# A nanobody against the β-strands of a HicA-like protein

A phenylalanine on a β-strand, with several arginines nearby, is the most distinctive residue of the site considered here. It belongs to the putative RNA binding protein YcfA, a member of the HicA-like mRNA interferase family from an unclassified Kribbella. The binder was a nanobody of 123 residues.

Target sequence, possibly a single domain of the protein: MICRLCCLVTRLTLVKAREVIRAIQRAGGTQTRQVGSHRRFRVDYTRPDGSPGIVFTTVPDHGGDIPIGTLASIEKALEPALGKGWLRG

Starting nanobody: QVQLVESGGGLAQAGGSLRLSCAASGRTDSIEVMAWFRQPPGKEREFVAAGTRDGDITYYADSVKGRFTISRDNAKNTVYLQMNSLKPEDTAVYYCAAADEGANVFNDEYNYWGQGTQVTVSS

All structures and effects on binding described below were computed, and none was observed in an experiment. Residues are numbered sequentially along each chain, without an antibody numbering scheme. Every change was made in the nanobody, and each mutant was compared with the template, meaning the best design up to that point. The first template was the starting nanobody, which could not be placed on the target with confidence.

## The three CDR loops

D29F+Y59R was predicted to impair binding. It replaced an aspartate in CDR1 with an aromatic ring and a tyrosine in CDR2 with a positively charged side chain. Neither template nor mutant had a reliable position on the target, so contacts could not explain the result or assign it to either change.

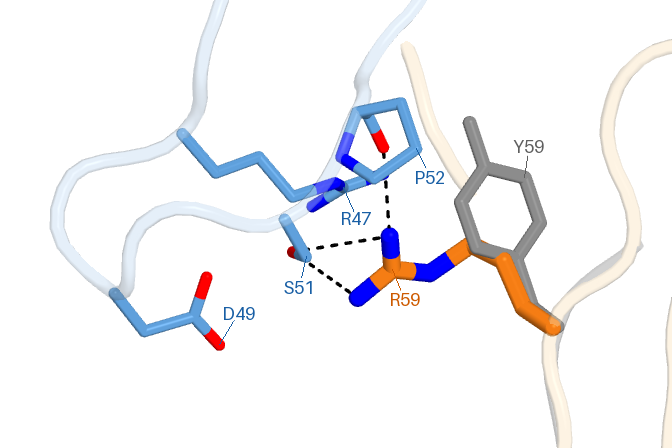
Y59R near target Arg47, Asp49, Ser51 and Pro52, with the template laid onto the mutant's pose; in the close-ups the old side chain is gray, the new one orange and the target's residues blue. Only one of the repeated predictions is pictured each time, with dashes for its possible hydrogen bonds; the description keeps to bonds found in a majority of the models.

N104S, in CDR3, was predicted to be tolerated, with binding about the same. The shorter serine formed a hydrogen bond to the target's Tyr45, whereas the asparagine's partners were unknown in the poorly placed template. The appearance of a plausible contact brought no evident advantage, and Asn104 was retained.

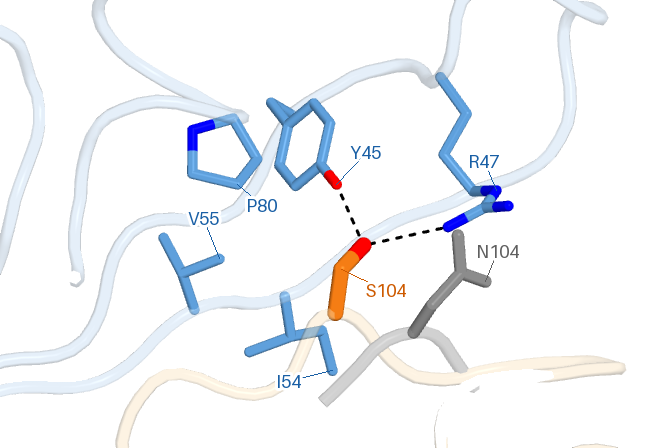
N104S with target Tyr45, Arg47, Ile54, Val55 and Pro80.

I57T, in CDR2, was predicted to be advantageous. The isoleucine had no dependable contacts to compare, but the threonine formed a hydrogen bond to the target's Arg42. Both side chains branch at the β-carbon, and only threonine carries a hydroxyl, which probably made it a better neighbor for a charged guanidinium group. This mutant became the template, and its modelled complex was clear enough to show what other residues were doing.

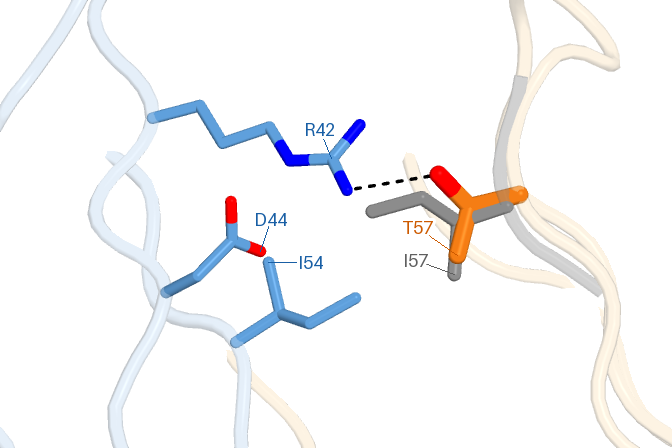
I57T with target Arg42, Asp44 and Ile54.

## Around the target's arginines

For E32K, in CDR1, the prediction was a large loss. The nanobody's Glu32 had formed salt bridges with the target's Arg33 and Arg40 and had rested against Arg40 and Phe56. With lysine there, the complex was no longer well defined. Reversing the charge presumably exchanged attraction to these arginines for repulsion, so the glutamate stayed.

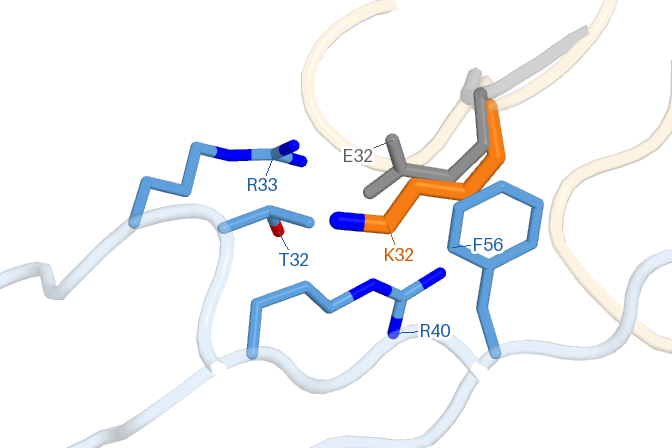
E32K with target Thr32, Arg33, Arg40 and Phe56, the mutant laid onto the template's pose.

D100E, in CDR3, was expected to hurt. Asp100 had been linked to the target's Arg40 by a backbone hydrogen bond, and the glutamate mutant had no reliable placement. Because the change preserved both the charge and the backbone atoms, that contact did not explain the loss. The shorter aspartate may have supported the shape of the loop, and it was kept.

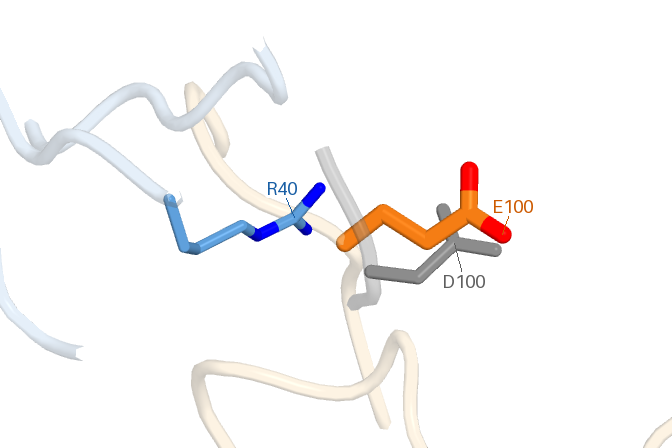
D100E with target Arg40, the mutant laid onto the template's pose.

The double mutant D56S+G102Q was predicted to bind better. In CDR2, the nanobody's Asp56 had made a salt bridge with the target's Arg42, and serine replaced it with a hydrogen bond to the same residue. In CDR3, Gly102 had only grazed the target's Ile54, Val55 and Phe56, while glutamine supplied a side chain that lay against Val55. The nanobody's Asn104 also gained a hydrogen bond to the target's Arg47.

The added packing may have contributed, but neither change was tested alone. The pair did show that the salt bridge to Arg42 could be given up in this setting, and both changes entered the template.

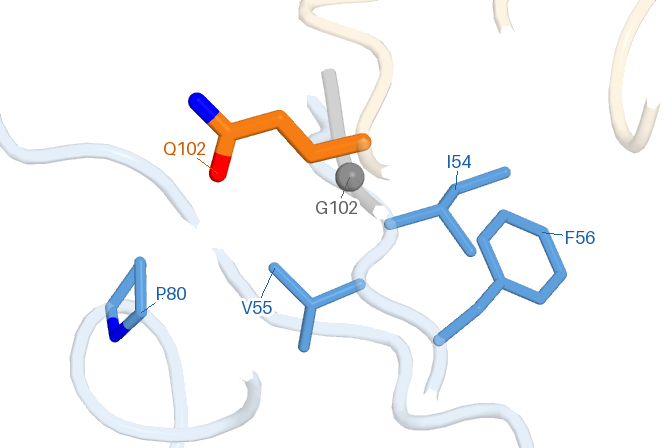
G102Q with target Ile54, Val55, Phe56 and Pro80.

## The strand from Pro52 to Phe56

A103F was predicted to be severely damaging. The nanobody's Ala103 had formed a backbone-to-backbone hydrogen bond with the target's Ile54, part of a ladder that joined CDR3 to this strand much as strands pair in a β-sheet. The phenylalanine mutant could not be docked convincingly. Such pairing needs the two main chains close together, and a rigid ring may have been hard to accommodate there.

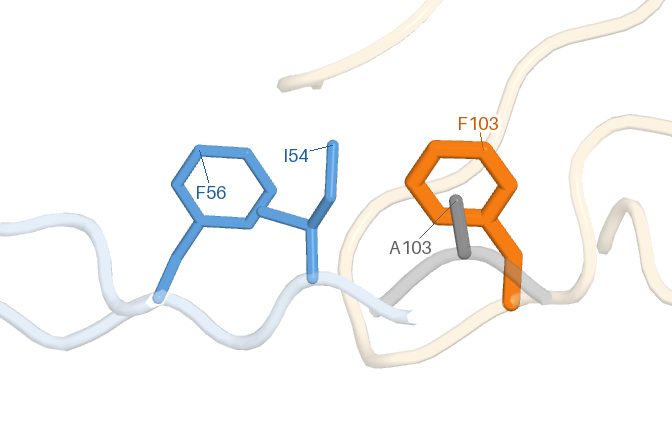
A103F with target Ile54 and Phe56.

A103Y was also predicted to bind worse, though by a smaller margin. Again the alanine's backbone bond to the target's Ile54 gave way to an uncertain complex. Tyrosine presumably posed a similar problem of fit, although the contacts did not reveal why its hydroxyl should soften the penalty. Alanine remained in the template.

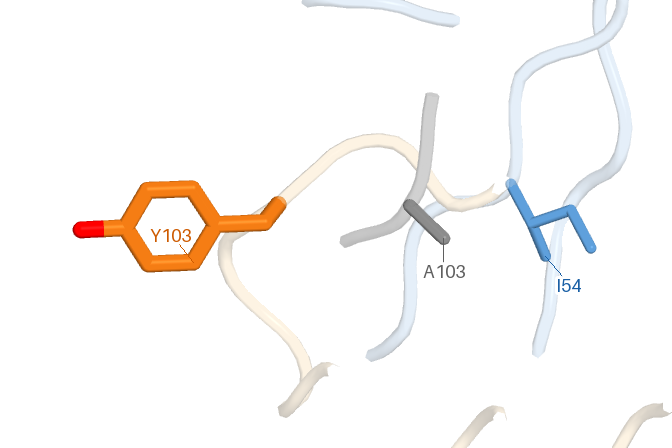
A103Y with target Ile54, the mutant laid onto the template's pose.

E101G+N104S gave a predicted loss. In the template, Glu101 had paired its backbone with that of the target's Phe56, and Asn104 had hydrogen bonded to the target's Arg47 and Ser51 while leaning on Arg47. The mutant bound in a different modelled orientation, with Gly101 making no consistent contact and Ser104 hydrogen bonding to and packing against the target's Thr58.

Glycine can loosen a strand, and serine has less reach than asparagine, so either could have disturbed the pairing. N104S had been neutral earlier, but on a different template, which left the cause unresolved. Neither change was kept.

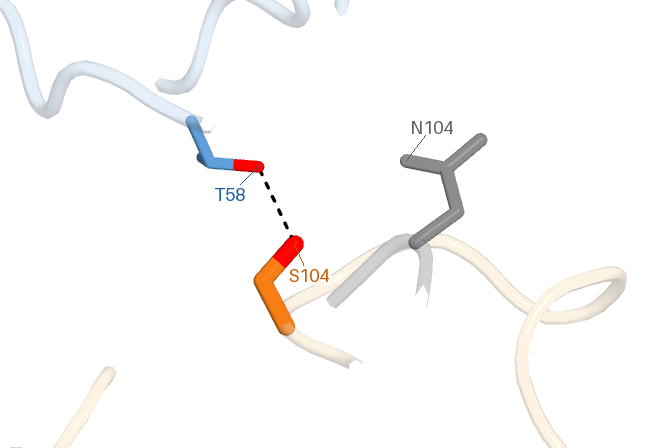
N104S with target Thr58, the template laid onto the mutant's pose.

T52F, in CDR2, was predicted to impair binding. The nanobody's Thr52 had made only glancing contact with the target's Arg42 and Ile54, which might have suggested a gap for a larger group to fill. With phenylalanine, however, no trustworthy complex emerged. The space may have been too narrow or too polar for the ring, and threonine was retained.

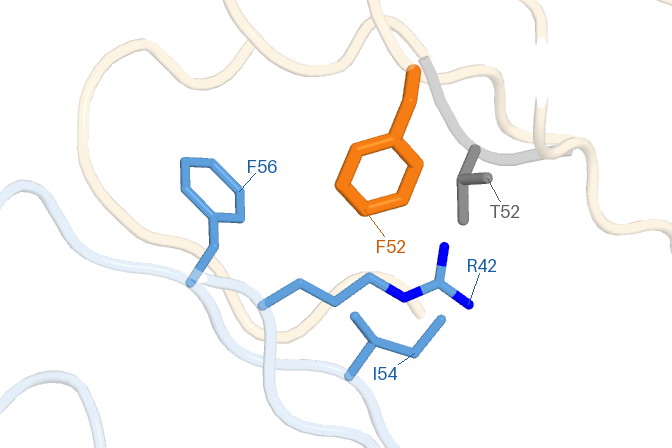
T52F with target Arg42, Ile54 and Phe56.

Q102Y+N104G was expected to hurt considerably. It removed the glutamine that lay against the target's Val55 and the asparagine that engaged the target's Arg47 and Ser51, and it left the nanobody's position in doubt. A bulky ring on one side of Ala103 and a flexible glycine on the other could each have upset CDR3. Their effects could not be separated, and the template stood.

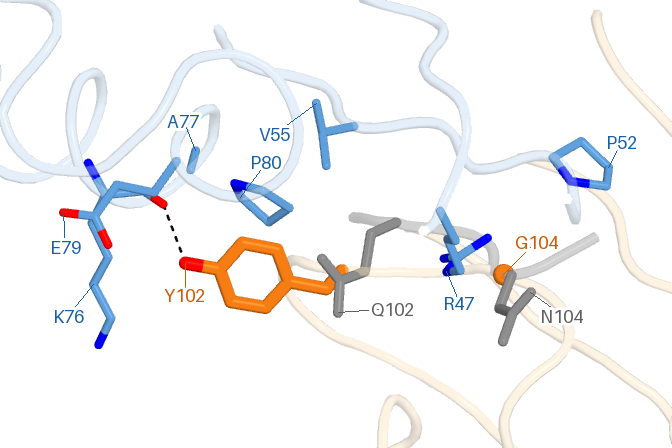
Q102Y+N104G with target Arg47, Pro52, Val55, Lys76, Ala77, Glu79 and Pro80.

A103M was predicted to be damaging. In place of the alanine's backbone pairing with the target's Ile54, there was again no settled binding geometry. Methionine is unbranched and flexible, so its rejection suggested that the difficulty at this position extended beyond aromatic rings to larger side chains in general.

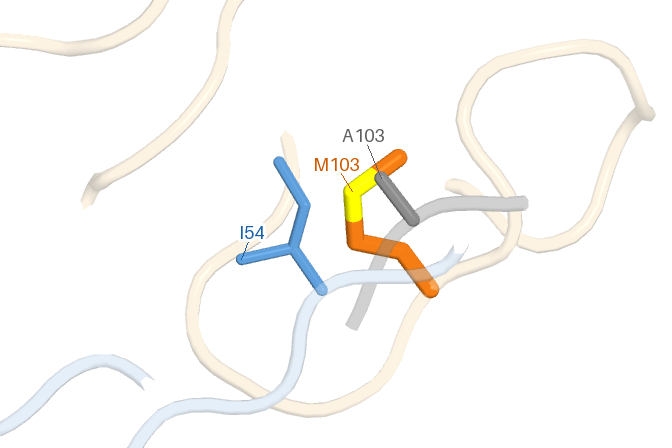
A103M with target Ile54.

With A103W, too, the nanobody was predicted to bind worse. Tryptophan kept the backbone hydrogen bond to the target's Ile54, but the neighboring contacts suffered. The nanobody's Glu101 lost its backbone bond to the target's Phe56, and its Val105 lost a backbone bond to the target's Pro52 along with its packing against Ile54.

A large side chain thus appeared able to hold its own rung of the ladder while displacing those on either side. Size alone did not set the penalty, since tryptophan cost less than phenylalanine, but neither matched alanine.

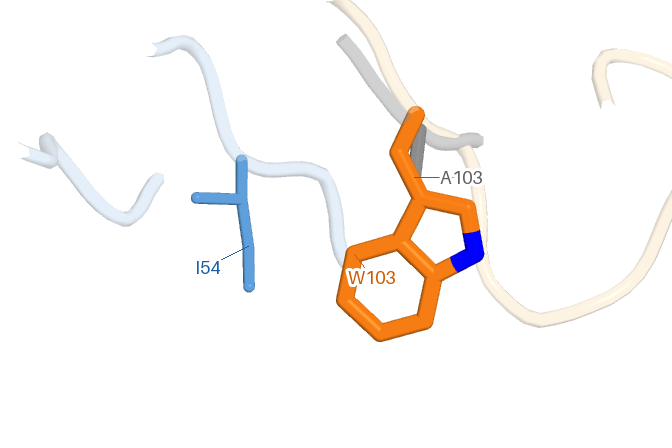
A103W with target Ile54.

## Phe56, Pro52 and their neighbors

E32N+V33M, in CDR1, brought a large predicted loss. The nanobody's Glu32 and Val33 had both rested on the target's Phe56, with the glutamate also forming salt bridges to the target's Arg33 and Arg40. The mutant had no convincing placement. Loss of the negative charge was a plausible cause, consistent with E32K, but the longer methionine might also have crowded Phe56. Both changes were discarded.

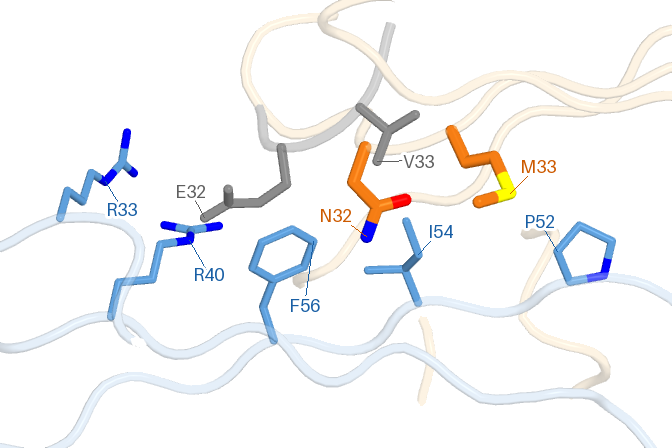
E32N+V33M with target Arg33, Arg40, Pro52, Ile54 and Phe56.

A103M+F106I was predicted to impair binding. Met103 preserved the backbone bond to the target's Ile54, and Ile106 lay against the target's Ser51 and Pro52, where Phe106 had lain against Pro52. Elsewhere in CDR3, Glu101 lost its backbone bond to the target's Phe56 and Asn104 its hydrogen bond to the target's Arg47. A103M had already been unfavorable alone, so this mutant showed only that isoleucine did not rescue it, and the template was unchanged.

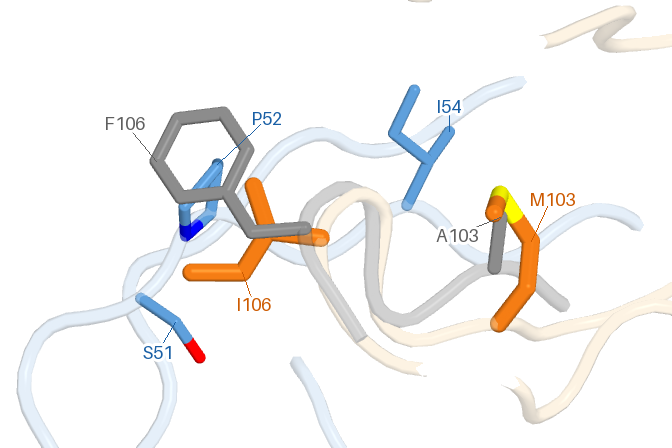
A103M+F106I with target Ser51, Pro52 and Ile54.

E101N was predicted to improve binding greatly. Like the glutamate, the asparagine paired its backbone with that of the target's Phe56, and it added a hydrogen bond to the target's Arg40. An acid might seem the natural partner for arginine, but Glu101 had formed no salt bridge there. The shorter amide probably presented an acceptor in a better position, perhaps also easing the crowding of negative charge near the nanobody's Glu32 and Asp100. This mutant became the template.

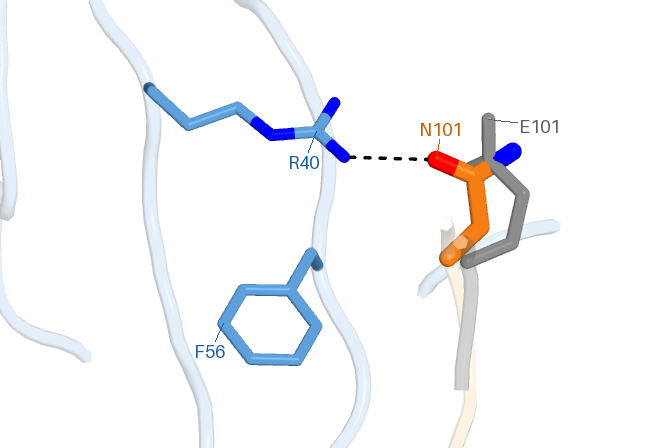
E101N with target Arg40 and Phe56.

Y59L, in CDR2, was predicted to be strongly damaging. The nanobody's Tyr59 had covered the target's Pro52 and Ile54, whereas the leucine mutant could not be positioned reliably. Aromatic faces stack well on proline rings, and leucine, though hydrophobic, probably lacked the reach and flat surface to do the same. The earlier double mutant containing Y59R had pointed in the same direction, and tyrosine was kept.

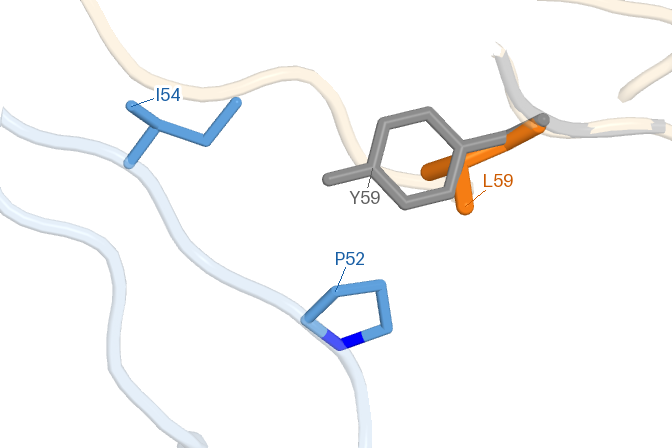
Y59L with target Pro52 and Ile54, the mutant laid onto the template's pose.

A103F, now made on the template carrying Asn101, was again expected to hurt badly. Alanine still paired with the backbone of the target's Ile54, and phenylalanine again left the complex ill defined. The added hydrogen bond to Arg40 evidently did not compensate for a ring at this position.

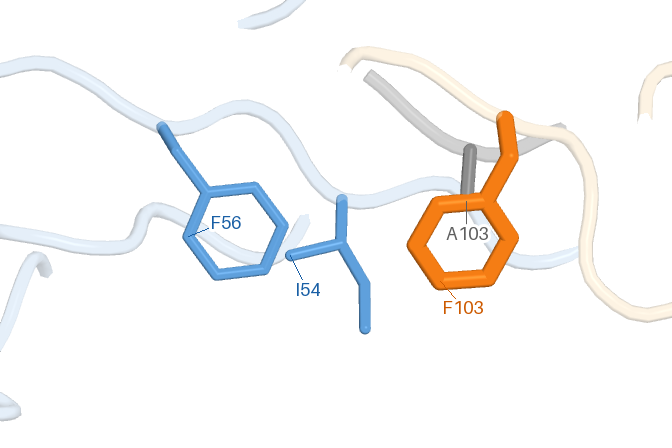
A103F with target Ile54 and Phe56.

F106N was predicted to bind much worse. The nanobody's Phe106 had packed against the target's Pro52, but asparagine lay against the target's Arg47 instead, and Asn104 lost its hydrogen bond to that arginine. The small polar group probably made a poor cover for the proline and may have interfered with its neighbor. The change was not adopted.

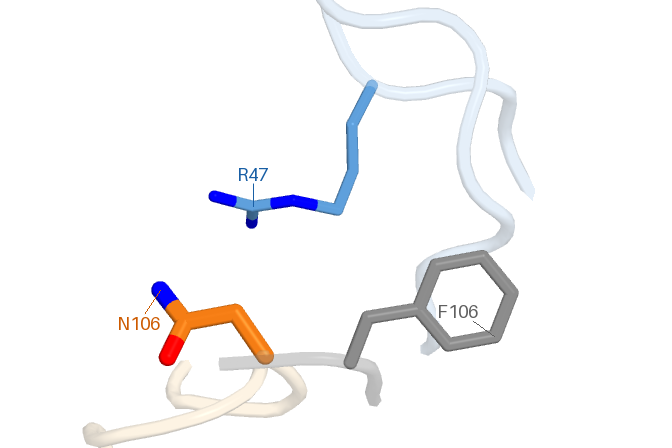
F106N with target Arg47, the template laid onto the mutant's pose.

## The resulting complex

The best design overall carried D56S+I57T+E101N+G102Q. It was predicted to bind far better than the starting nanobody, although its interface was modelled with only moderate confidence.

Final nanobody: QVQLVESGGGLAQAGGSLRLSCAASGRTDSIEVMAWFRQPPGKEREFVAAGTRDGSTTYYADSVKGRFTISRDNAKNTVYLQMNSLKPEDTAVYYCAAADNQANVFNDEYNYWGQGTQVTVSS

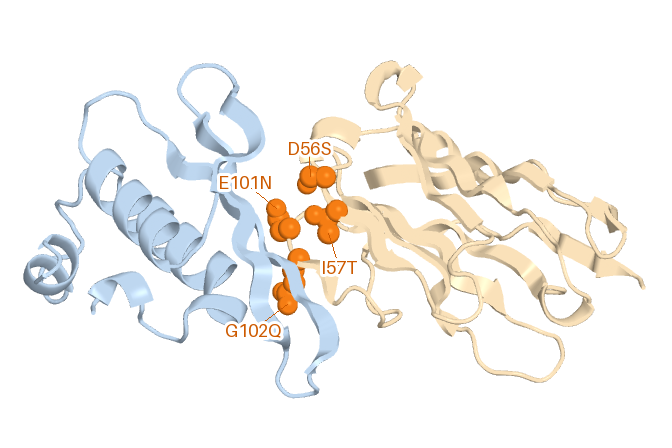
The whole final complex, with the target in pale blue, the nanobody in pale orange and the side chains that differ from the start as orange spheres.

## What the predictions favor at this site

The predictions favored a CDR3 running along the target's strand, with the backbones of nanobody Asn101, Ala103 and Val105 paired to target Phe56, Ile54 and Pro52, respectively. Position 103 was best kept small, since every larger replacement was a predicted loss. Nonpolar contacts surrounded this pairing: nanobody Tyr59 and Phe106 offered aromatic rings to Pro52, Tyr59 and Val105 covered Ile54, Val33 met Phe56, and Gln102 lay on Val55.

The target's arginines called for well-placed acceptors, only some of them charged. The models favored glutamate at nanobody position 32 for Arg33 and Arg40, asparagine at 101 for Arg40, small hydroxyl side chains at 56 and 57 for Arg42, and asparagine at 104 for Arg47, although the evidence at 56, 102 and 104 rested mainly on paired changes. The nanobody's Arg53 remained close to the like charge of the target's Arg33 and was never varied.

The predictions argued against a positive charge at nanobody position 32, a bulky ring at 52, lengthening Asp100, enlarging Ala103, and giving up the aromatic rings at 59 and 106.